Reshaping a minibinder for a bacterial DUF5615 protein

The target is a bacterial protein containing a DUF5615 domain. Its binding site combines a helical surface with a neighboring loop and strand.

Target sequence: MRILIDMNLSPRWVEFFQKNDIEAIHWMKVGRPNDADKVIFQFASANDYIVFTNDLDFGAILAATQAKSPSVFQLKSQDLLPDAIGEIVVRCLNQYKNYIEEGSLITFDINKIRVRILPLK

Starting binder sequence: DPSEAEREEAYEALLELSQALKAGKATPAQIDRYLSISEKFQKSPKGDAYLDEAEEKVEKVLNQ

Folding the sequences together gives this model.
């Protein structure tokens, strides 16, 4: 399980995932800060990363392309930080590991946790 | 499809978890309970609609 963290989310997520034995890298170590979502999406799919993001556009790209990968873990707010939600995020990843390996979209907010199997629709 | 009792349990589990998350006091048991229910629902044709129902009910309660 390998996590690619979007530019909009805190680099603190990298350390958090690593402490939980989950490989993670922030996009700042891979590409450019202004790379388009499509570039990030294609890199993740090619390298078997789960995209960890708060950008709603990744869900729209998955729906429009009918893609089976990459899996996306989508936070509904950029204010959701490891100290507040880290444990539930890790438990979500572990609970849905098989769905993530097959391709899934996980969406998370305080009152909303949803897993959807790819392709969408 | 999830029964009416299972739909009520989903709402109760999500409400408890959401309140605990807002308070910074969510427990592993609360997390695991709801994640298990949610996974079971998503295996059903109507499961997503019933999860939407639970989420809407919880949101109304939390925003009162």
């Amino acid at each position: 399980m390998r996590i690619l963290i979007d530019m909009n989310l805190s680099p603190r997520w990298v350390e958090f995932f690593q402490k939980n034995d989950i490989e993670a890298i922030h996009w700042m170590k891979v590409g450019r800060p202004n790379d388009a979502d499509k570039v990030i999406f294609q890199f993740a799919s090619a390298n078997d990363y789960i995209v960890f993001t708060n950008d709603l556009d990744f869900g729209a790209i998955l729906a429009a392309t009918q893609a089976k990968s990459p899996s996306v873990f989508q936070l509904k707010s950029q204010d959701l930080l490891p100290d507040a939600i880290g444990e539930i995020v890790v438990r979500c990843l572990n609970q849905y590991k098989n769905y993530i390996e097959e391709g899934s979209l996980i969406t998370f907010d305080i009152n909303k946790i949803r897993v959807r199997i790819l392709p969408l629709k | 499809d999830p029964s009416e009792a299972e739909r009520e349990e989903a709402y109760e589990a999500l409400l408890e978890l959401s309140q605990a998350l807002k308070a910074g006091k969510a427990t592993p048991a609360q997390i695991d309970r709801y994640l298990s229910i949610s996974e079971k629902f998503q295996k059903s044709p109507k499961g997503d609609a019933y999860l939407d129902e639970a989420e809407e009910k919880v949101e109304k309660v939390l925003n009162q």

The binder has 64 residues in three helices. It faces the target's helical I88, R91, Q95, Y96 and Y99, loop residues I110 and N111, and the strand around R114. Every residue numbered above 64 belongs to the target. All structures and binding verdicts here come from computation, and none is measured. The starting binder is the first working design, and a mutation carries forward only when its design takes over that role.

1. The binder's E39 hydrogen-bonds to the target's Q95, Y96 and Y99, while D48 and D52 form salt bridges with R114. Are E39R, D48E and D52E likely to make the binder stickier? No, it is predicted to be less sticky, and the working design stays. No reliable pose emerges. The charge reversal or the longer acids may upset these polar contacts, but their effects cannot be separated.

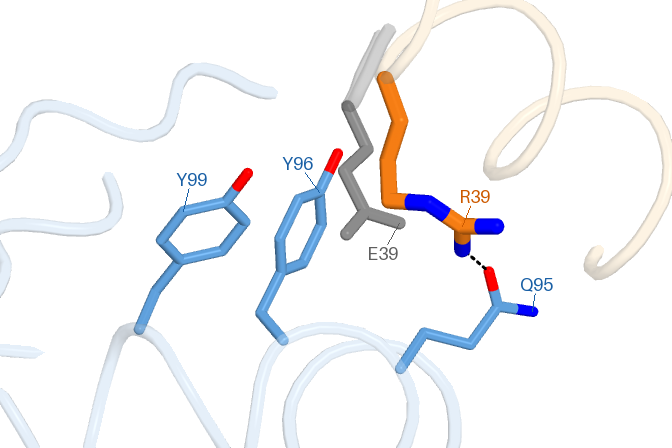
E39R is shown near the target's Q95, Y96 and Y99, with the old side chain gray, the new one orange and target residues blue. Here and below, any dashes link polar atoms that lie close in one sampled model; the text follows the consensus of the predictions, so the two can differ.

2. The binder's I31 rests against the target's E87, I88 and R91. Tighter or looser binding after I31R? Looser, by prediction, so I31 stays. The new contacts are uncertain, but arginine plausibly sacrifices nonpolar packing and brings a positive charge close to R91.

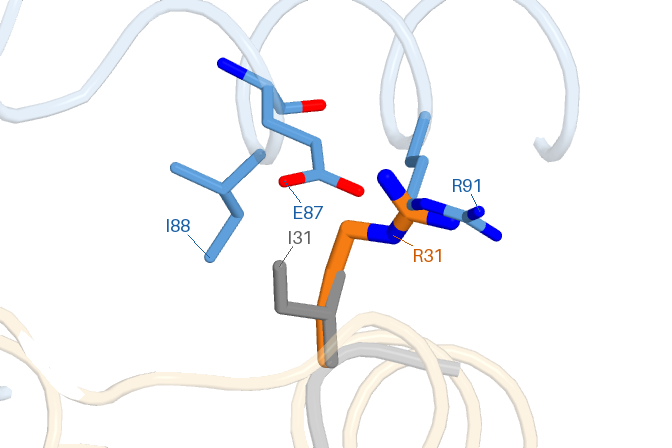
I31R is overlaid on the earlier pose beside the target's E87, I88 and R91.

3. The binder's L21 touches the target's I88 and I110, its loop residue K43 grazes Y99, and D48 pairs with R114. Does the L21F, K43A, D48Q variant hold on more tightly? Seemingly yes: its predicted grip is far stronger, and it becomes the working design. F21 lies against I110, A43 still only grazes Y99, and Q48 leans on R114 while hydrogen-bonding to the V115 backbone. The binder's S38 and Q42 gain hydrogen bonds to Y96, although a few other contacts disappear. Glutamine's reach to the strand backbone may help, but this design alone cannot assign credit.

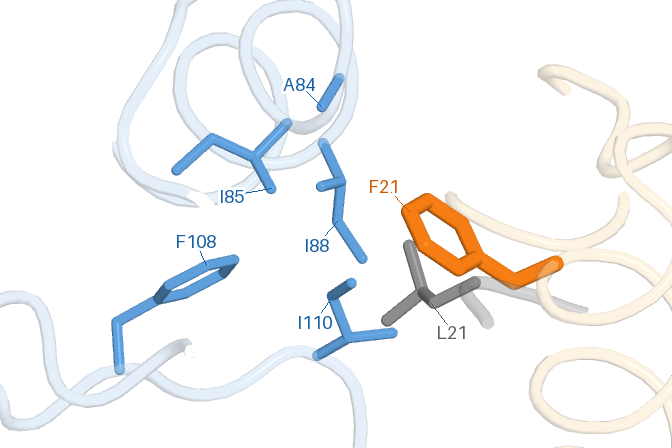
L21F is shown with the target's A84, I85, I88, F108 and I110.

4. The binder's Q42 nestles among the target's Y96, Y99, R114 and V115, hydrogen-bonding to Y96 and the strand backbone. F21 touches I110, and Q48 meets R114 and V115. Do F21L, Q42S and Q48D disrupt association? Yes, predicted association is badly disrupted, and the mutations are dropped. L21 touches I88 and I110, and D48 regains its salt bridge, but S42 scarcely reaches V115. The shorter side chains at 42 and 48 probably lose their hold on the strand.

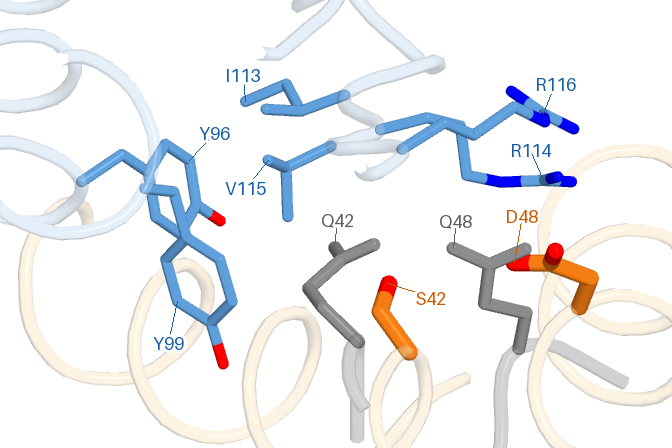
Q42S and Q48D appear beside the target's Y96, Y99 and I113 through R116.

5. The binder's S18 brushes the target's N111, I31 sits against E87, I88 and R91, and Q48 engages R114 and V115. Are S18A, I31W and Q48K likely to make the binder stickier? No, it is predicted to be far less sticky. Without a dependable pose, the cause is conjecture: tryptophan may crowd the target helix, and lysine may repel R114.

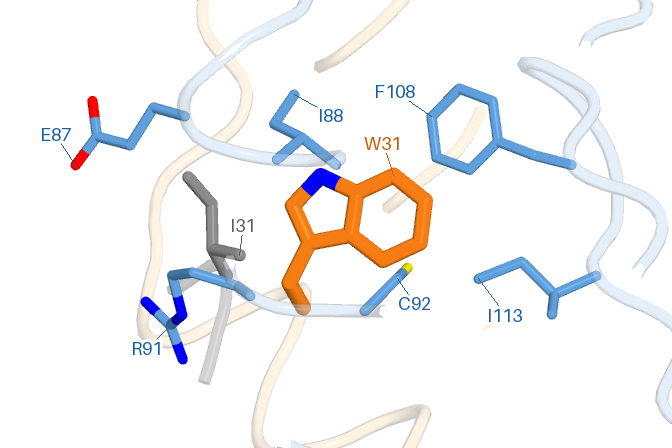
I31W is shown among target residues including E87, I88, R91 and C92.

6. The binder's F21 contacts the target's I110, S36 skims Q95, and E55 lies against K112 while forming a salt bridge with R114. Tighter or looser binding after F21T, S36T and E55I? Much looser, as computed, and the binder cannot be placed reliably. Losing the aromatic ring or the charge pair could each contribute, as could putting three beta-branched residues into helices.

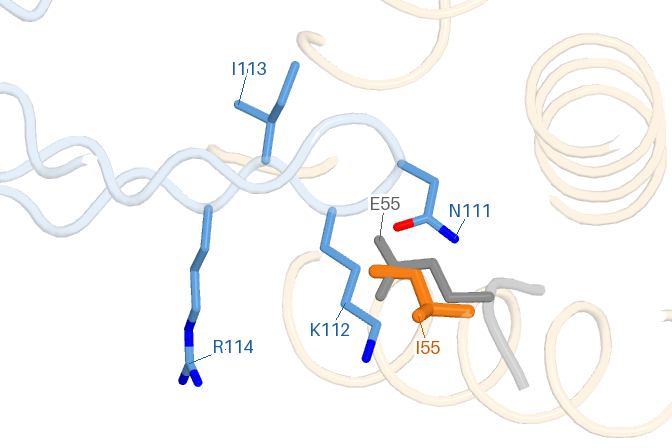
E55I appears beside the target's N111, K112, I113 and R114.

7. The binder's Q48 rests on the target's R114 and hydrogen-bonds to the V115 backbone. Does the Q48D variant hold on more tightly? Seemingly not; its predicted grip loosens greatly. D48 makes a salt bridge with R114, but the backbone bond is gone, and the binder's Q42 no longer packs against Y96 and Y99. This lone reversal isolates the value of glutamine here, and suggests that reaching the backbone matters more than giving R114 another acidic partner.

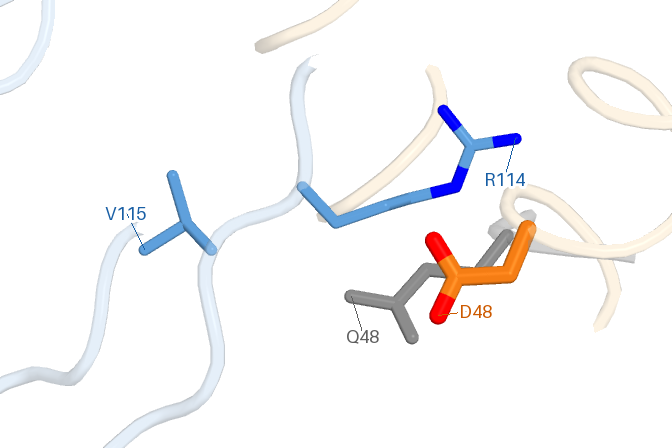
Q48D is shown with the target's R114 and V115.

8. The binder's E39 contacts the target's Q95, Y96 and Y99, Q42 links those tyrosines to the strand, and Q48 bonds to V115. Do E39R, Q42A and Q48E disrupt association? Yes, modelled association is severely disrupted, with no trustworthy pose. Alanine and charged glutamate cannot donate side-chain hydrogen bonds as the glutamines do, which may explain the loss, though the charge reversal at 39 could also matter.

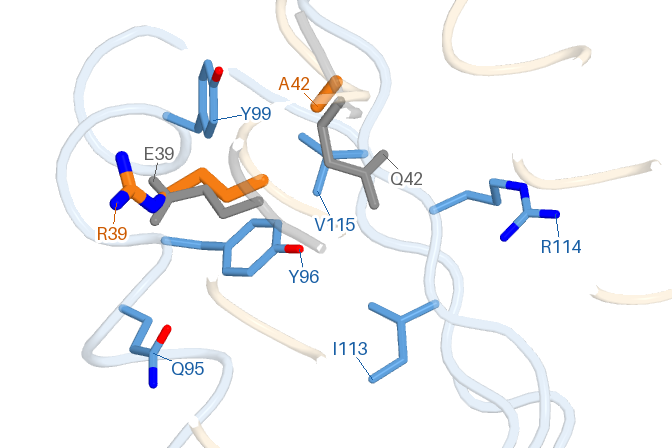
Q42A and E39R appear near the target's Q95, Y96, Y99 and I113 through V115.

9. The binder's F21 touches the target's I110, A43 hardly meets Y99, and Q48 engages R114 and V115. Are F21L, A43P and Q48D likely to make the binder stickier? No, it is expected to be less sticky. L21 still touches I110, P43 settles against Y99 and I117, and D48 trades the backbone bond for a salt bridge with R114. The setback is smaller than with Q48D alone, perhaps because proline's contacts compensate, though A43P is not tested by itself.

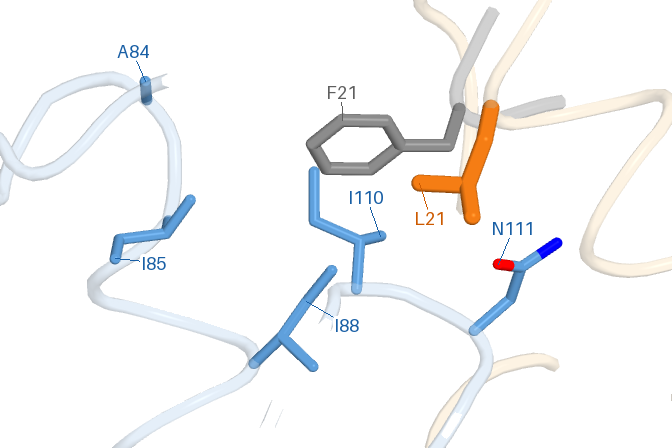
F21L is shown with the target's A84, I85, I88, I110 and N111.

10. The binder's D32 forms a salt bridge with the target's R91, while Q42 and Q48 hydrogen-bond to the strand backbone. Tighter or looser binding after D32E, Q42S and Q48E? Far looser, according to the prediction. The pose is too uncertain to read. Replacing both glutamines is a plausible cause, and the effect of the longer acid at 32 remains unknown.

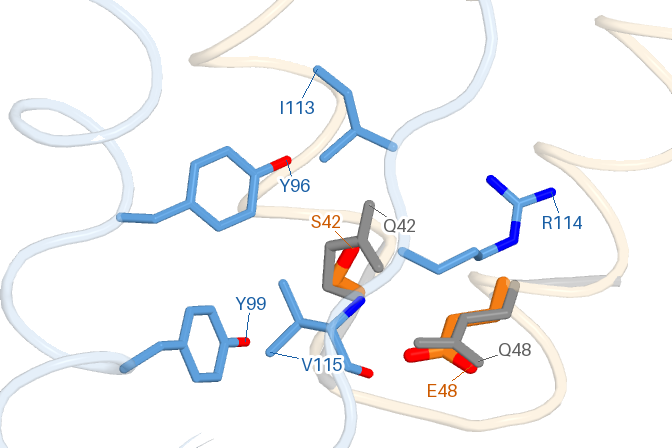
Q42S and Q48E are overlaid on the earlier pose near the target's Y96, Y99 and I113 through V115.

11. The binder's E55 touches the target's K112 and pairs with R114. Does the E55R variant hold on more tightly? Seemingly not; its computed grip loosens sharply. No credible pose is available, but repulsion is a natural inference when arginine replaces an acid beside two positive side chains.

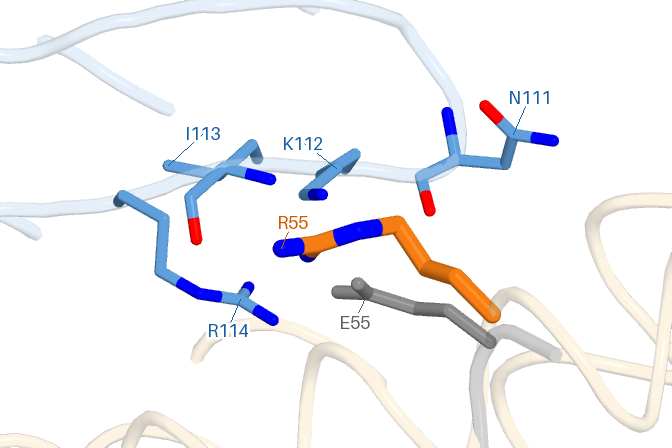
E55R is overlaid on the earlier pose beside the target's N111 through R114.

12. The binder's P28 and I31 both rest on the target's R91, with I31 also meeting E87 and I88, while E55 contacts K112 and R114. Do P28I, I31L and E55W disrupt association? Yes, predicted association is heavily disrupted, and the new contacts are unresolved. Tryptophan cannot keep the salt bridge, although altered packing around R91 may share the blame.

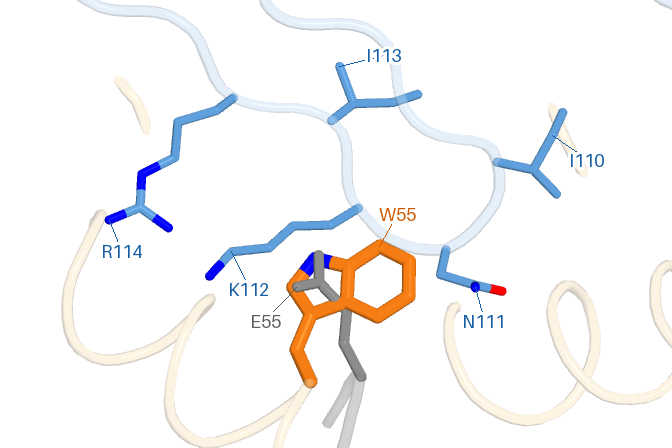
E55W is shown with the target's I110 through R114.

13. The binder's Q42 contacts the target's Y96, Y99, R114 and V115, with hydrogen bonds to Y96 and the backbones of I113 and V115. Is Q42V likely to make the binder stickier? Yes, it is predicted to be stickier, and this becomes the working design. V42 packs against Y96 and V115, and its own backbone hydrogen-bonds to that of V115. Nearby, the binder's A43 settles onto Y99, while S38 loses its bond to Y96. A compact nonpolar side chain apparently suits this spot well enough to outweigh glutamine's polar contacts.

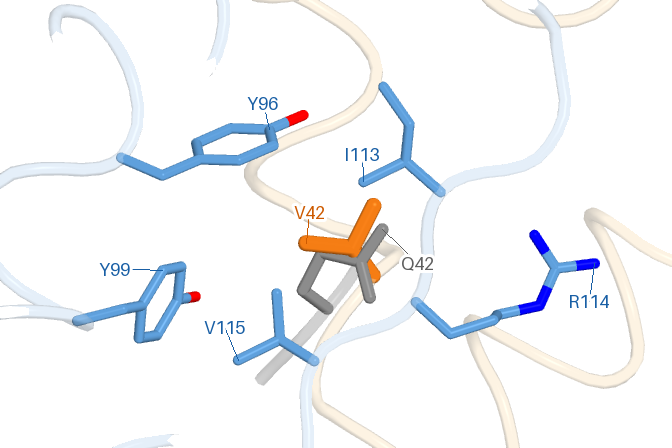
Q42V appears among the target's Y96, Y99 and I113 through V115.

14. The binder's E55 still lies against the target's K112 and pairs with R114. Tighter or looser binding after E55T? Looser, as modelled, so E55 stays. T55 touches N111 and hydrogen-bonds to its backbone, and the binder's S38 regains its bond to Y96. These gains seem insufficient to replace the salt bridge.

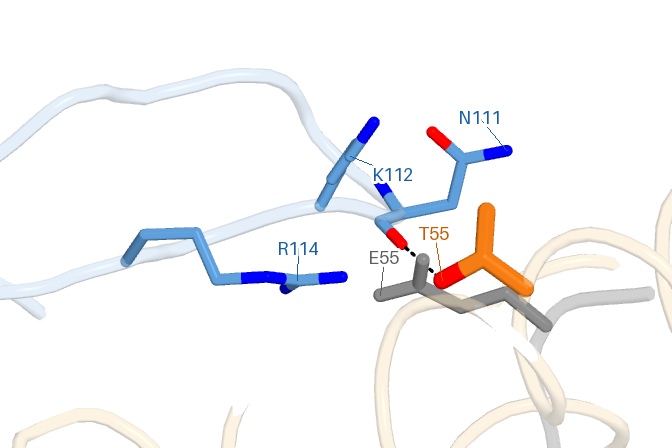
E55T is shown with the target's N111, K112 and R114.

15. The binder's V42 fits against the target's Y96 and V115. Does the V42A variant hold on more tightly? Seemingly not; its predicted grip is far weaker, with no reliable pose. Alanine could in principle keep the backbone hydrogen bond, so the likely problem is lost side-chain bulk. That would also fit the poor showing of earlier designs that introduce serine or alanine here.

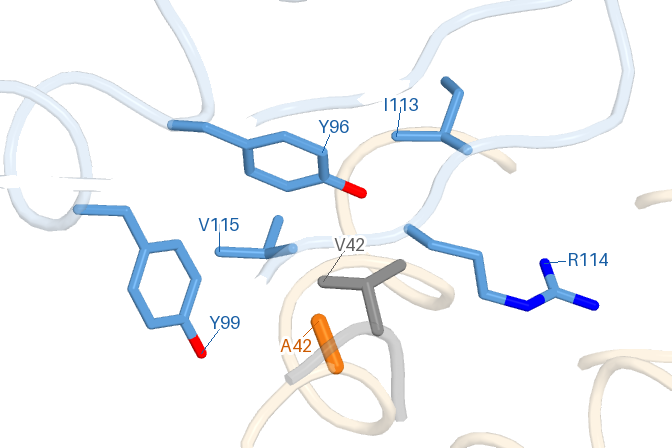
V42A is overlaid on the earlier pose near the target's Y96, Y99 and I113 through V115.

16. In the working design, the binder's F21 now touches both I88 and I110 of the target. Does F21W disrupt association? No, association is predicted to improve, and the mutation is kept. W21 touches the same isoleucines, so the contacts alone do not explain the gain. Its larger ring may cover their nonpolar surface more fully.

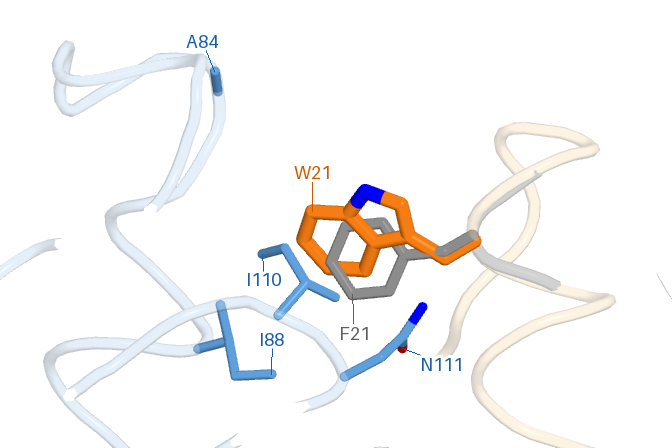
F21W appears beside the target's A84, I88, I110 and N111.

The best design overall carries L21W, Q42V, K43A and D48Q. It is predicted to bind far better than the starting binder, with a confidently modelled interface.

Final binder sequence: DPSEAEREEAYEALLELSQAWKAGKATPAQIDRYLSISEKFVASPKGQAYLDEAEEKVEKVLNQ

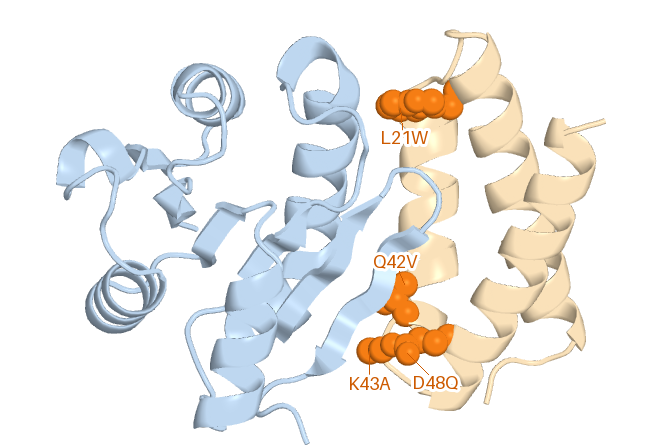
The final complex shows the target in pale blue and the binder in pale orange, with side chains that differ from the start as orange spheres.

The predictions favor a binder with a large aromatic residue at 21, against the target's I88 and I110, and a compact nonpolar valine at 42, against Y96 and V115. Along the target's strand, they favor glutamine at 48 to reach the V115 backbone and glutamate at 55 beside K112 and R114. The binder's I31 and L35 supply further packing, D32 and D52 pair with the target's R91 and R114, and E39 and A43 lie against Y99, though of these only I31 is tested alone. The predictions argue against arginine at 31, a very small side chain at 42, aspartate at 48 despite its salt bridge, and removing or reversing the negative charge at 55.